# Fitting a nanobody to the helices and strands of RelE

The bacterial addiction module toxin RelE posed a problem of mixed chemistry. The site combined nonpolar side chains, which favor burial, with lysines, an arginine and acidic residues, which are costly to take out of water without a partner. A nanobody had to accommodate both.

RelE sequence: MENYKPYFAPEFLKQTEKHQHLKKILAKKVRLLCENPYANCKSELLVGELKGLRSARVTKSFRIIFTICEECRNRKFQNLVGCSNTICKEMDLKTTIFLTFGTHDMAYSKKPSIK

Starting nanobody: QVQLQESGGGLVQAGDSLRLSCAASGRTPSVPLMGWFRQAPGKEREFVAASSLLTYYADSVKGRFTISRNNAKNTVYLQMNSLKPEDTAVYYCVAGGLYDGDDNPTEGEFDYWGQGTQVTVSS

Predicted structure:
Amino acid sequence: MENYKPYFAPEFLKQTEKHQHLKKILAKKVRLLCENPYANCKSELLVGELKGLRSARVTKSFRIIFTICEECRNRKFQNLVGCSNTICKEMDLKTTIFLTFGTHDMAYSKKPSIK
Amino acid sequence: QVQLQESGGGLVQAGDSLRLSCAASGRTPSVPLMGWFRQAPGKEREFVAASSLLTYYADSVKGRFTISRNNAKNTVYLQMNSLKPEDTAVYYCVAGGLYDGDDNPTEGEFDYWGQGTQVTVSS
């Protein structure tokens, strides 16, 4: 019952390796965000410098920063995540793009990139 | 529309090591679950190992085989150490969607299958 395909940015994968103790709950949250990236895991639109991206809750302290390809394309956020028109054209509109993962302060401290 | 290309099979002696590689290509470059099945002559195909955000191994290969990935290249590797004659089989690379179950994934979790590469372990 998969509605959205996942794409894992290198930074997201790097962060998951740093927090191996969270991999099981993270895998579950990733699945839920591919089932419904708008409603699951307390998905919410971000404001400020990350306006247009979304966050999801993994634990009380940890967040996933992500975007949804159809939403990003509709609102033209490709430059925010470093996605070229070529990469964007190759992705299914129903793709959840996992950009980074970390504690609240760390997850919001850097400009995310699909690369 | 994912194509899987295995490499690294061959003939080795018992106790040797071998490393299999499998690259995924196609219009959908992200494959969240990749892994390996194997089939010995006259036997049913069996699960060997798989990698997603979680890693899975058949009991018969734990401690001897290590699965790893290079996600930038959509490539999965199977490092096979301390090989035994009973490891002789055709090894199939497999790929599929997200999987986070507690048990090893079954064949139904994999949408794409490679052509297979022969591994032969002589005594």

All structures and binding effects described here came from computation rather than experiment. Numbering runs sequentially along each chain, without an antibody scheme. Every change was made in the nanobody, and each mutant was built from and compared with the reference, the best design up to that point.

At the start, nanobody Ser30 and Pro32 in CDR1 met target Pro6. Leu53 and Leu54 in CDR2 lay against a target helix, and framework Asn71 touched target Leu13. CDR3 supplied Leu98, Asp100 and Asp102.

## CDR1 and CDR2 beside the strand and helix

The mutant combining p.Ser30Asp and p.Leu53Ser underperformed severely in silico and could not be placed reliably on RelE. Ser30 had hydrogen-bonded to the backbone of target Pro6, while Leu53 had covered target Phe8, Ala27 and Val30. A small polar serine probably served that greasy patch poorly, though the aspartate may have contributed.

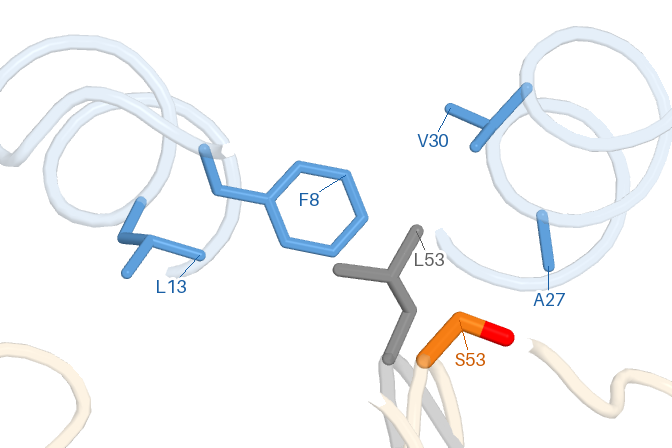
The p.Leu53Ser change laid onto the reference pose near target Phe8, Ala27 and Val30, with the old side chain gray, the new one orange and target residues blue. Here and below, any dashes link polar atoms that lie close in one sampled model; the description keeps to bonds found in a majority of the models.

With p.Ser30Asn and p.Leu53Val, the nanobody was far less likely to bind, by the model, and again had no dependable pose. Asparagine can still form hydrogen bonds and valine is still nonpolar, so preserving chemical class at these positions was not enough.

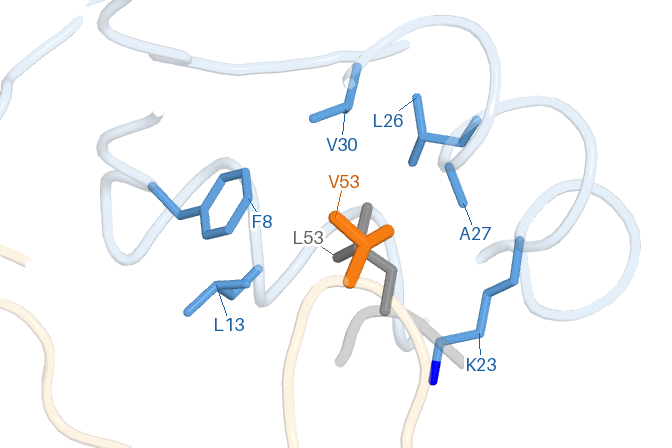
The p.Leu53Val change near target Phe8, Ala27 and Val30.

## CDR3 against the basic helix

The pair p.Leu98Asp and p.Asp100Glu was computed to be strongly unfavorable, leaving the binding geometry uncertain. Leu98 had rested on target Pro6, Val30 and Cys34, a poor setting for a carboxylate. Asp100 had lain against target Ala27 and Arg31, forming a salt bridge with the arginine; glutamate kept the charge but altered its reach.

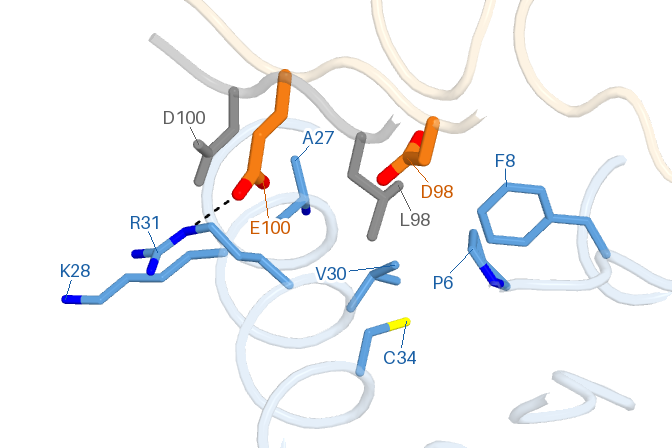
The p.Leu98Asp and p.Asp100Glu changes near target Pro6, Val30, Arg31 and Cys34.

The modelled interface also deteriorated sharply with p.Leu54Phe and p.Leu98Ile, and no trustworthy pose emerged. Leu54 had nestled against target Lys23, Lys24 and Ala27. Both replacements were hydrophobic, which suggested a problem of shape, from either the larger ring or isoleucine's branch near the backbone.

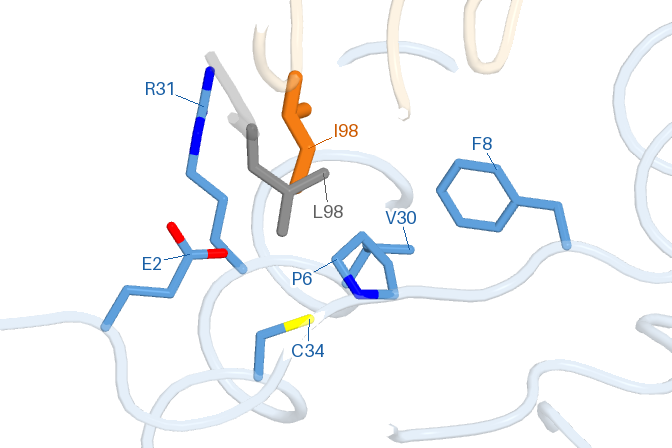
The p.Leu98Ile change near target Pro6, Val30 and Cys34.

Combining p.Leu98Val with p.Asp100Trp was predicted to be very harmful. The complex was too uncertain to inspect, but valine offered less reach toward target Val30, and tryptophan could not replace the charge opposite target Arg31.

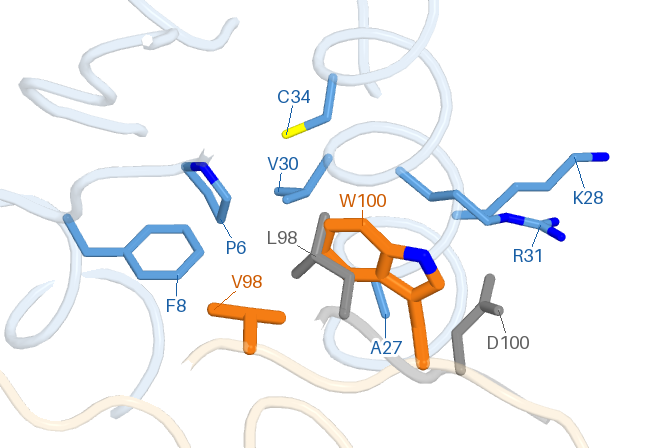
The p.Leu98Val and p.Asp100Trp changes near target Val30 and Arg31.

A mutant carrying p.Ser52Gly and p.Leu98Met fell far below the reference in silico, without a credible placement. Ser52 had made no consistent contact with RelE. Glycine might have loosened CDR2, or flexible methionine might have filled Leu98's place poorly.

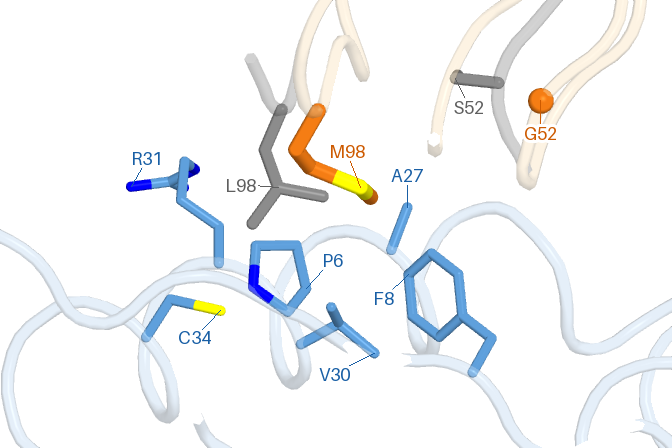
The p.Ser52Gly and p.Leu98Met changes, with target Pro6, Val30 and Cys34.

Together, p.Thr28Val and p.Asp100Ser were computed to be unfavorable, though less drastically. Thr28 had only grazed target Lys5, and valine found no lasting partner. Ser100 still touched target Ala27 but lost Arg31, and the salt bridge from nanobody Asp102 to target Lys24 disappeared too. CDR1 gained packing on target Tyr7 and Met91 while losing its hydrogen bond to Pro6, apparently too little compensation for the missing charge pairs.

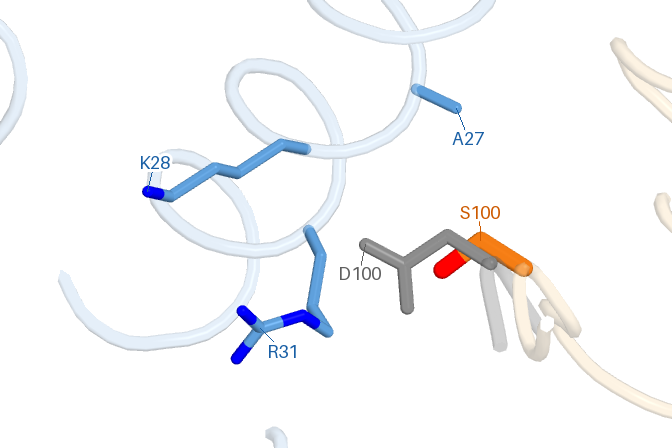
The p.Asp100Ser change near target Ala27 and Arg31.

## The three loops around target Phe8

On its own, p.Leu53Gln made binding much less likely in the model, which found no settled pose. Glutamine is roughly leucine's size, so the probable fault was a polar amide facing target Phe8, Ala27 and Val30.

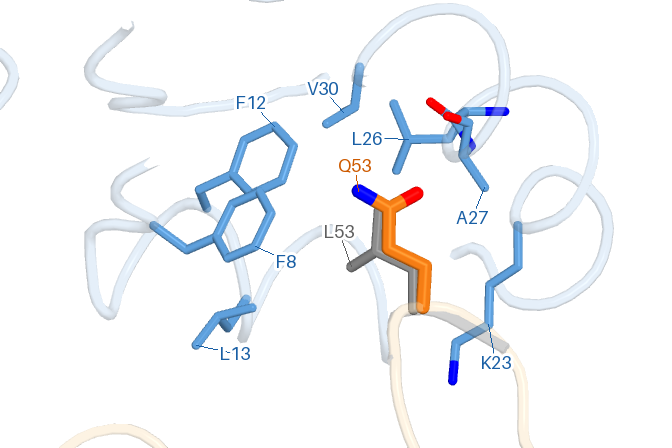
The p.Leu53Gln change laid onto the reference pose near target Phe8, Ala27 and Val30.

The single change p.Ser30Tyr was predicted to be harmless but no real gain, so it was not kept. Serine's hydrogen bond to target Pro6 gave way to ring packing on target Tyr7 and Phe8, seemingly an even trade.

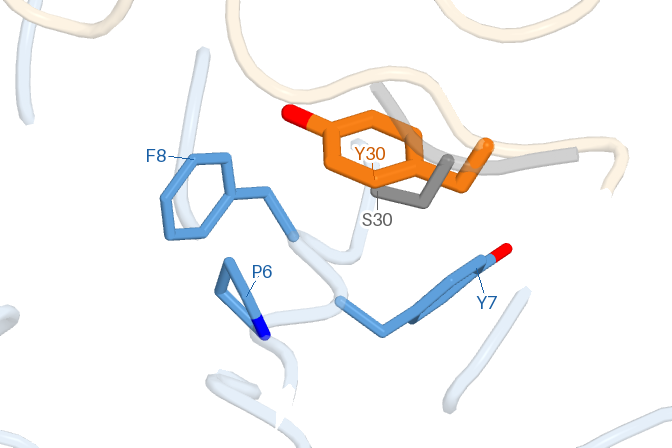
The p.Ser30Tyr change near target Pro6, Tyr7 and Phe8.

Tested alone, p.Leu53Val underperformed badly in silico and yielded no reliable complex. It could therefore account for the earlier result with Asn30. Valine, a carbon shorter and branched closer to the backbone, presumably could not cover the nonpolar patch as leucine had.

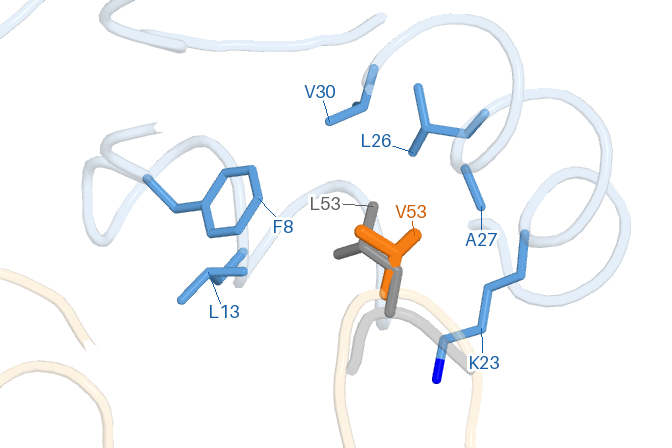
The p.Leu53Val change near target Phe8, Leu26, Ala27 and Val30.

With p.Gly97Pro, the modelled interface was about as good as before, and the change was set aside. Neither residue steadily touched RelE. Neighboring Leu98 lost its contacts with target Pro6 and Cys34, suggesting that proline adjusted the loop at little net cost.

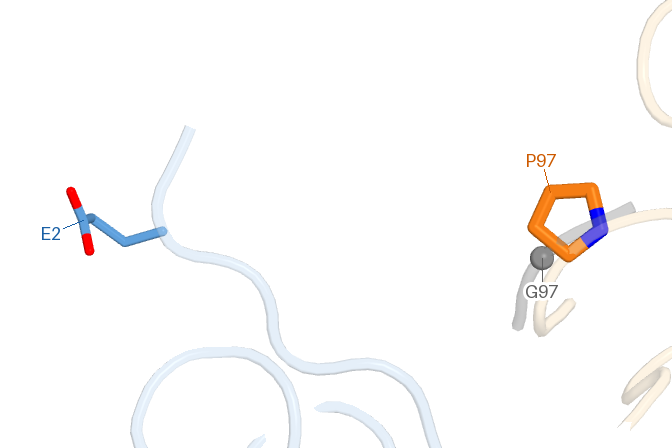
The p.Gly97Pro change, with target Glu2.

The combination of p.Asp100Tyr and p.Asp102Glu was computed to be highly unfavorable, and its pose was unresolved. It removed the charge facing target Arg31 and lengthened the side chain paired with target Lys24, potentially disturbing both salt bridges.

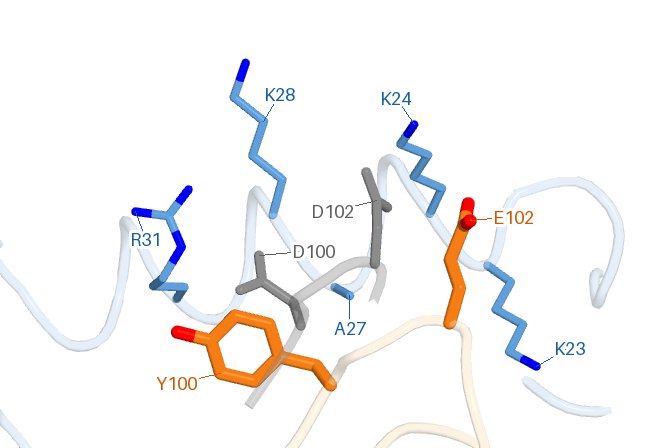
The p.Asp100Tyr and p.Asp102Glu changes near target Lys24 and Arg31.

The mutant with p.Ser30Tyr and p.Leu98Phe outperformed the starting design in silico and became the reference. Phe98 kept leucine's contacts with target Pro6 and Val30, gave up Cys34, and reached Phe8, Ala27 and Arg31. In place of serine's bond to Pro6, Tyr30 now lay against target Lys5 and Asp92, hydrogen-bonding to Thr95 and the Asp92 backbone. Nanobody Arg27 gained a salt bridge to Asp92, Pro29 met target Tyr7, and Pro32 moved from target Pro6 to Phe8.

Since tyrosine alone had been neutral, the broader phenylalanine may have helped seat CDR1 differently. It was never tested alone, however, so the gain belonged to the pair.

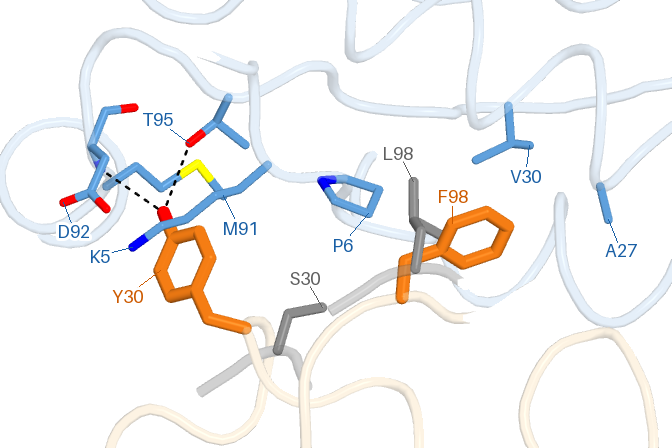
The p.Ser30Tyr and p.Leu98Phe changes near target Lys5, Pro6, Val30, Asp92 and Thr95.

## CDR1 and the Glu90–Thr95 stretch

Against this new reference, p.Arg27Lys with p.Asp100Tyr was predicted to be severely harmful. Arg27 had bonded to the backbone of target Glu90 as well as pairing with Asp92, whereas lysine merely brushed Glu90. Tyr100 touched and hydrogen-bonded to target Arg31, but without a salt bridge. The nanobody shifted, and Tyr30 lost target Lys5 and its Asp92 backbone bond. New packing elsewhere apparently could not replace these polar anchors.

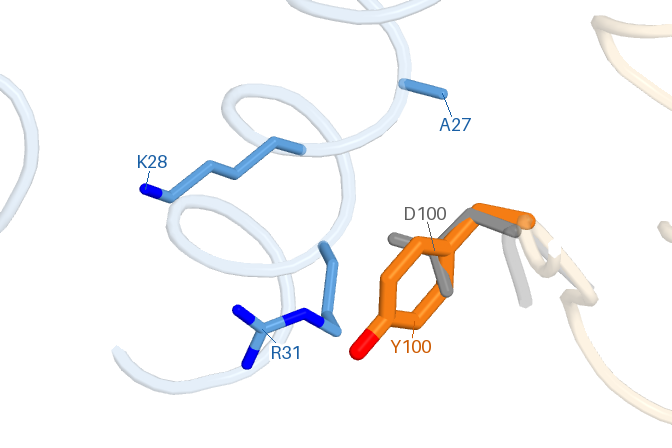
The p.Asp100Tyr change near target Ala27 and Arg31.

Introducing p.Tyr30Ile and p.Asp100Asn made the nanobody far less likely to bind, by the model, with no convincing pose. Isoleucine lacked the ring and hydroxyl that had engaged target Asp92 and Thr95. Asparagine kept aspartate's shape but lost its charge attraction to target Arg31. Either loss could have mattered.

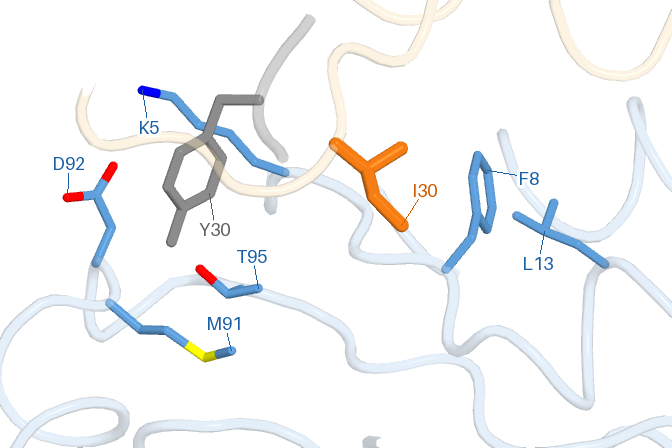
The p.Tyr30Ile change laid onto the reference pose near target Lys5, Asp92 and Thr95.

The modelled interface improved with p.Pro29Ile, which was carried forward. Proline had touched only target Tyr7; isoleucine kept that contact and extended to Glu90 and Met91. Nanobody Tyr30 also gained packing on target Thr95, although Leu53 left target Ala27. The larger aliphatic side chain probably buried surface that proline could not reach.

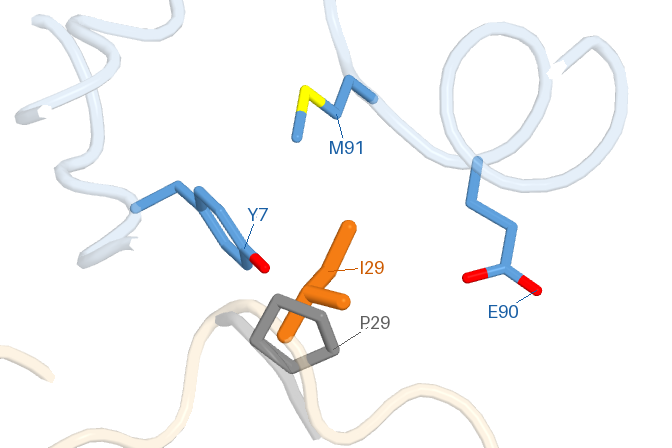
The p.Pro29Ile change near target Tyr7, Glu90 and Met91.

## CDR2 and its surroundings

Paired together, p.Ser52Gly and p.Gly97Pro were computed to be favorable, and both entered the reference. Neither position held a steady target contact before or after. Leu53 moved from target Phe8 and Phe12 toward Leu26 and Ala27, while Asp100 lost Ala27. These contacts did not readily explain the gain, which may have come from backbone geometry. Both changes had appeared earlier without benefit, so context evidently mattered.

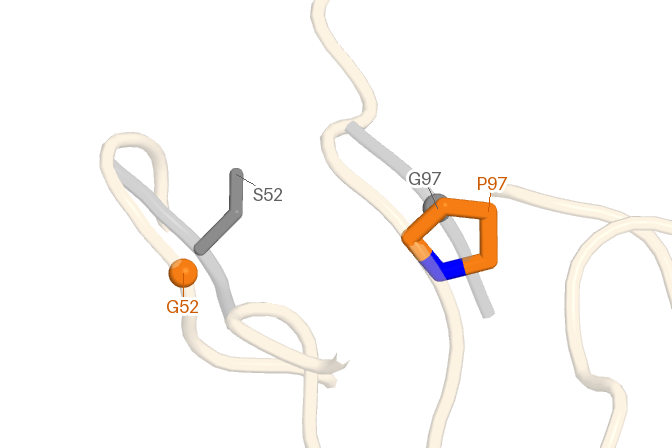
The p.Ser52Gly and p.Gly97Pro changes, with no target residue close enough to draw.

The mutant bearing p.Arg27Met and p.Leu53Tyr underperformed heavily in silico. Tyr53 kept leucine's contacts with target Thr16, Leu26 and Ala27, adding Phe8, Phe12 and a hydrogen bond to the Lys23 backbone. But Met27 lost arginine's hold on target Glu90 and Asp92, and the pose shifted. Nanobody Ile29 left target Tyr7, and Tyr30 slid toward target Pro6 and Tyr7, losing its Asp92 backbone bond. Richer local packing seemingly did not offset the disruption of CDR1.

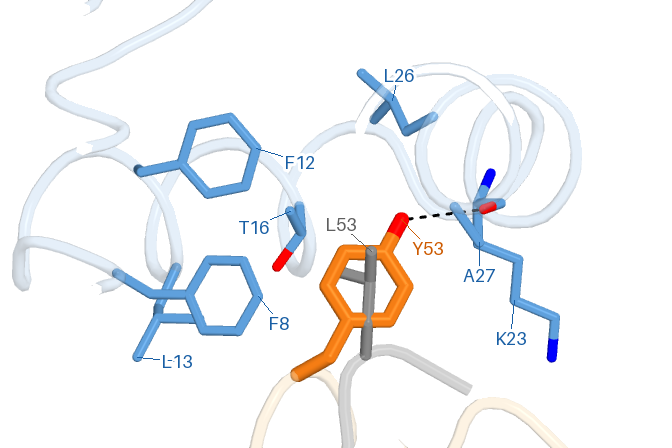
The p.Leu53Tyr change near target Phe8, Phe12, Thr16, Lys23 and Leu26.

The changes p.Leu53Gly and p.Asp100Thr were together predicted to be harmful. Gly53 traded leucine's packing for a backbone-to-backbone hydrogen bond with target Glu17. Thr100 lost the Arg31 salt bridge and only skimmed target Lys23 and Ala27. In the shifted pose, nanobody Leu54 left target Lys24 and Ala27 for Thr16, and nanobody Arg27 came near the like-charged target Lys5, probably adding repulsion.

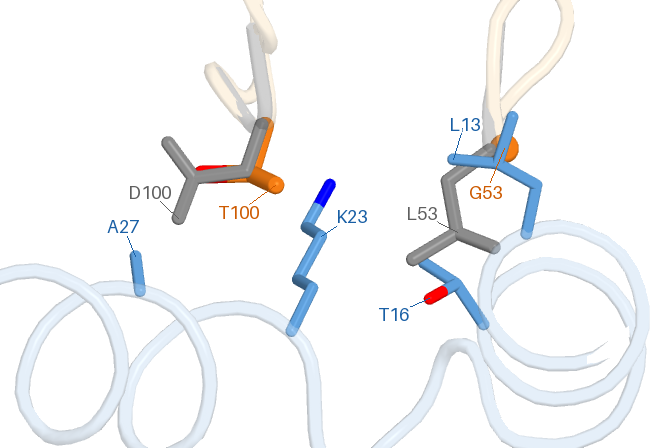
The p.Leu53Gly and p.Asp100Thr changes near target Thr16, Lys23 and Ala27, with the old binder laid onto the new pose.

## What RelE asked of a binder

The best design carried p.Pro29Ile, p.Ser30Tyr, p.Ser52Gly, p.Gly97Pro and p.Leu98Phe. It far outperformed the start in silico, with a confidently modelled interface.

Final nanobody: QVQLQESGGGLVQAGDSLRLSCAASGRTIYVPLMGWFRQAPGKEREFVAASGLLTYYADSVKGRFTISRNNAKNTVYLQMNSLKPEDTAVYYCVAGPFYDGDDNPTEGEFDYWGQGTQVTVSS

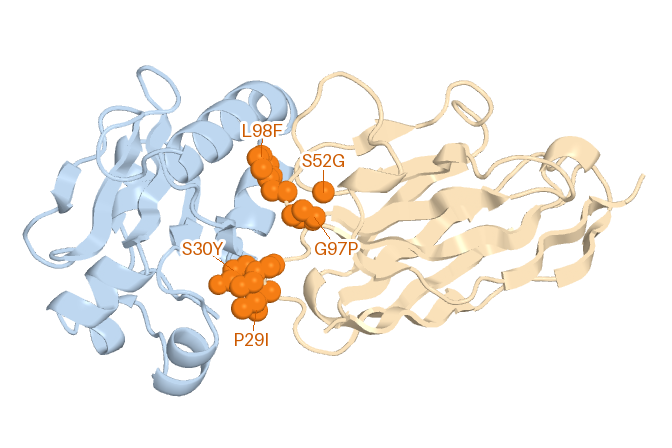
The whole final complex, with RelE pale blue, the nanobody pale orange and side chains that differ from the start as orange spheres.

The predictions favored a nonpolar center: Phe98 over target Pro6, Phe8 and Val30, Leu53 against target Thr16, Leu26 and Ala27, and Leu54 along the target's Lys23 and Lys24. In CDR1 they favored aliphatic Ile29 on target Tyr7 and Met91, and Tyr30 offering both a ring and hydrogen bonds near target Asp92 and Thr95. Gly52 and Pro97 appeared to help indirectly, as a pair.

Around that center, the model preferred matched charges: nanobody Arg27 with target Asp92, Asp100 with target Arg31, and Asp102 with target Lys24. Every mutant altering one of these nanobody residues lost ground, though each carried a second change, as did those with aspartate, valine, isoleucine or methionine at position 98. The clearest things to avoid were a shorter or polar side chain at position 53 and, more tentatively, extra packing bought at the price of a salt bridge.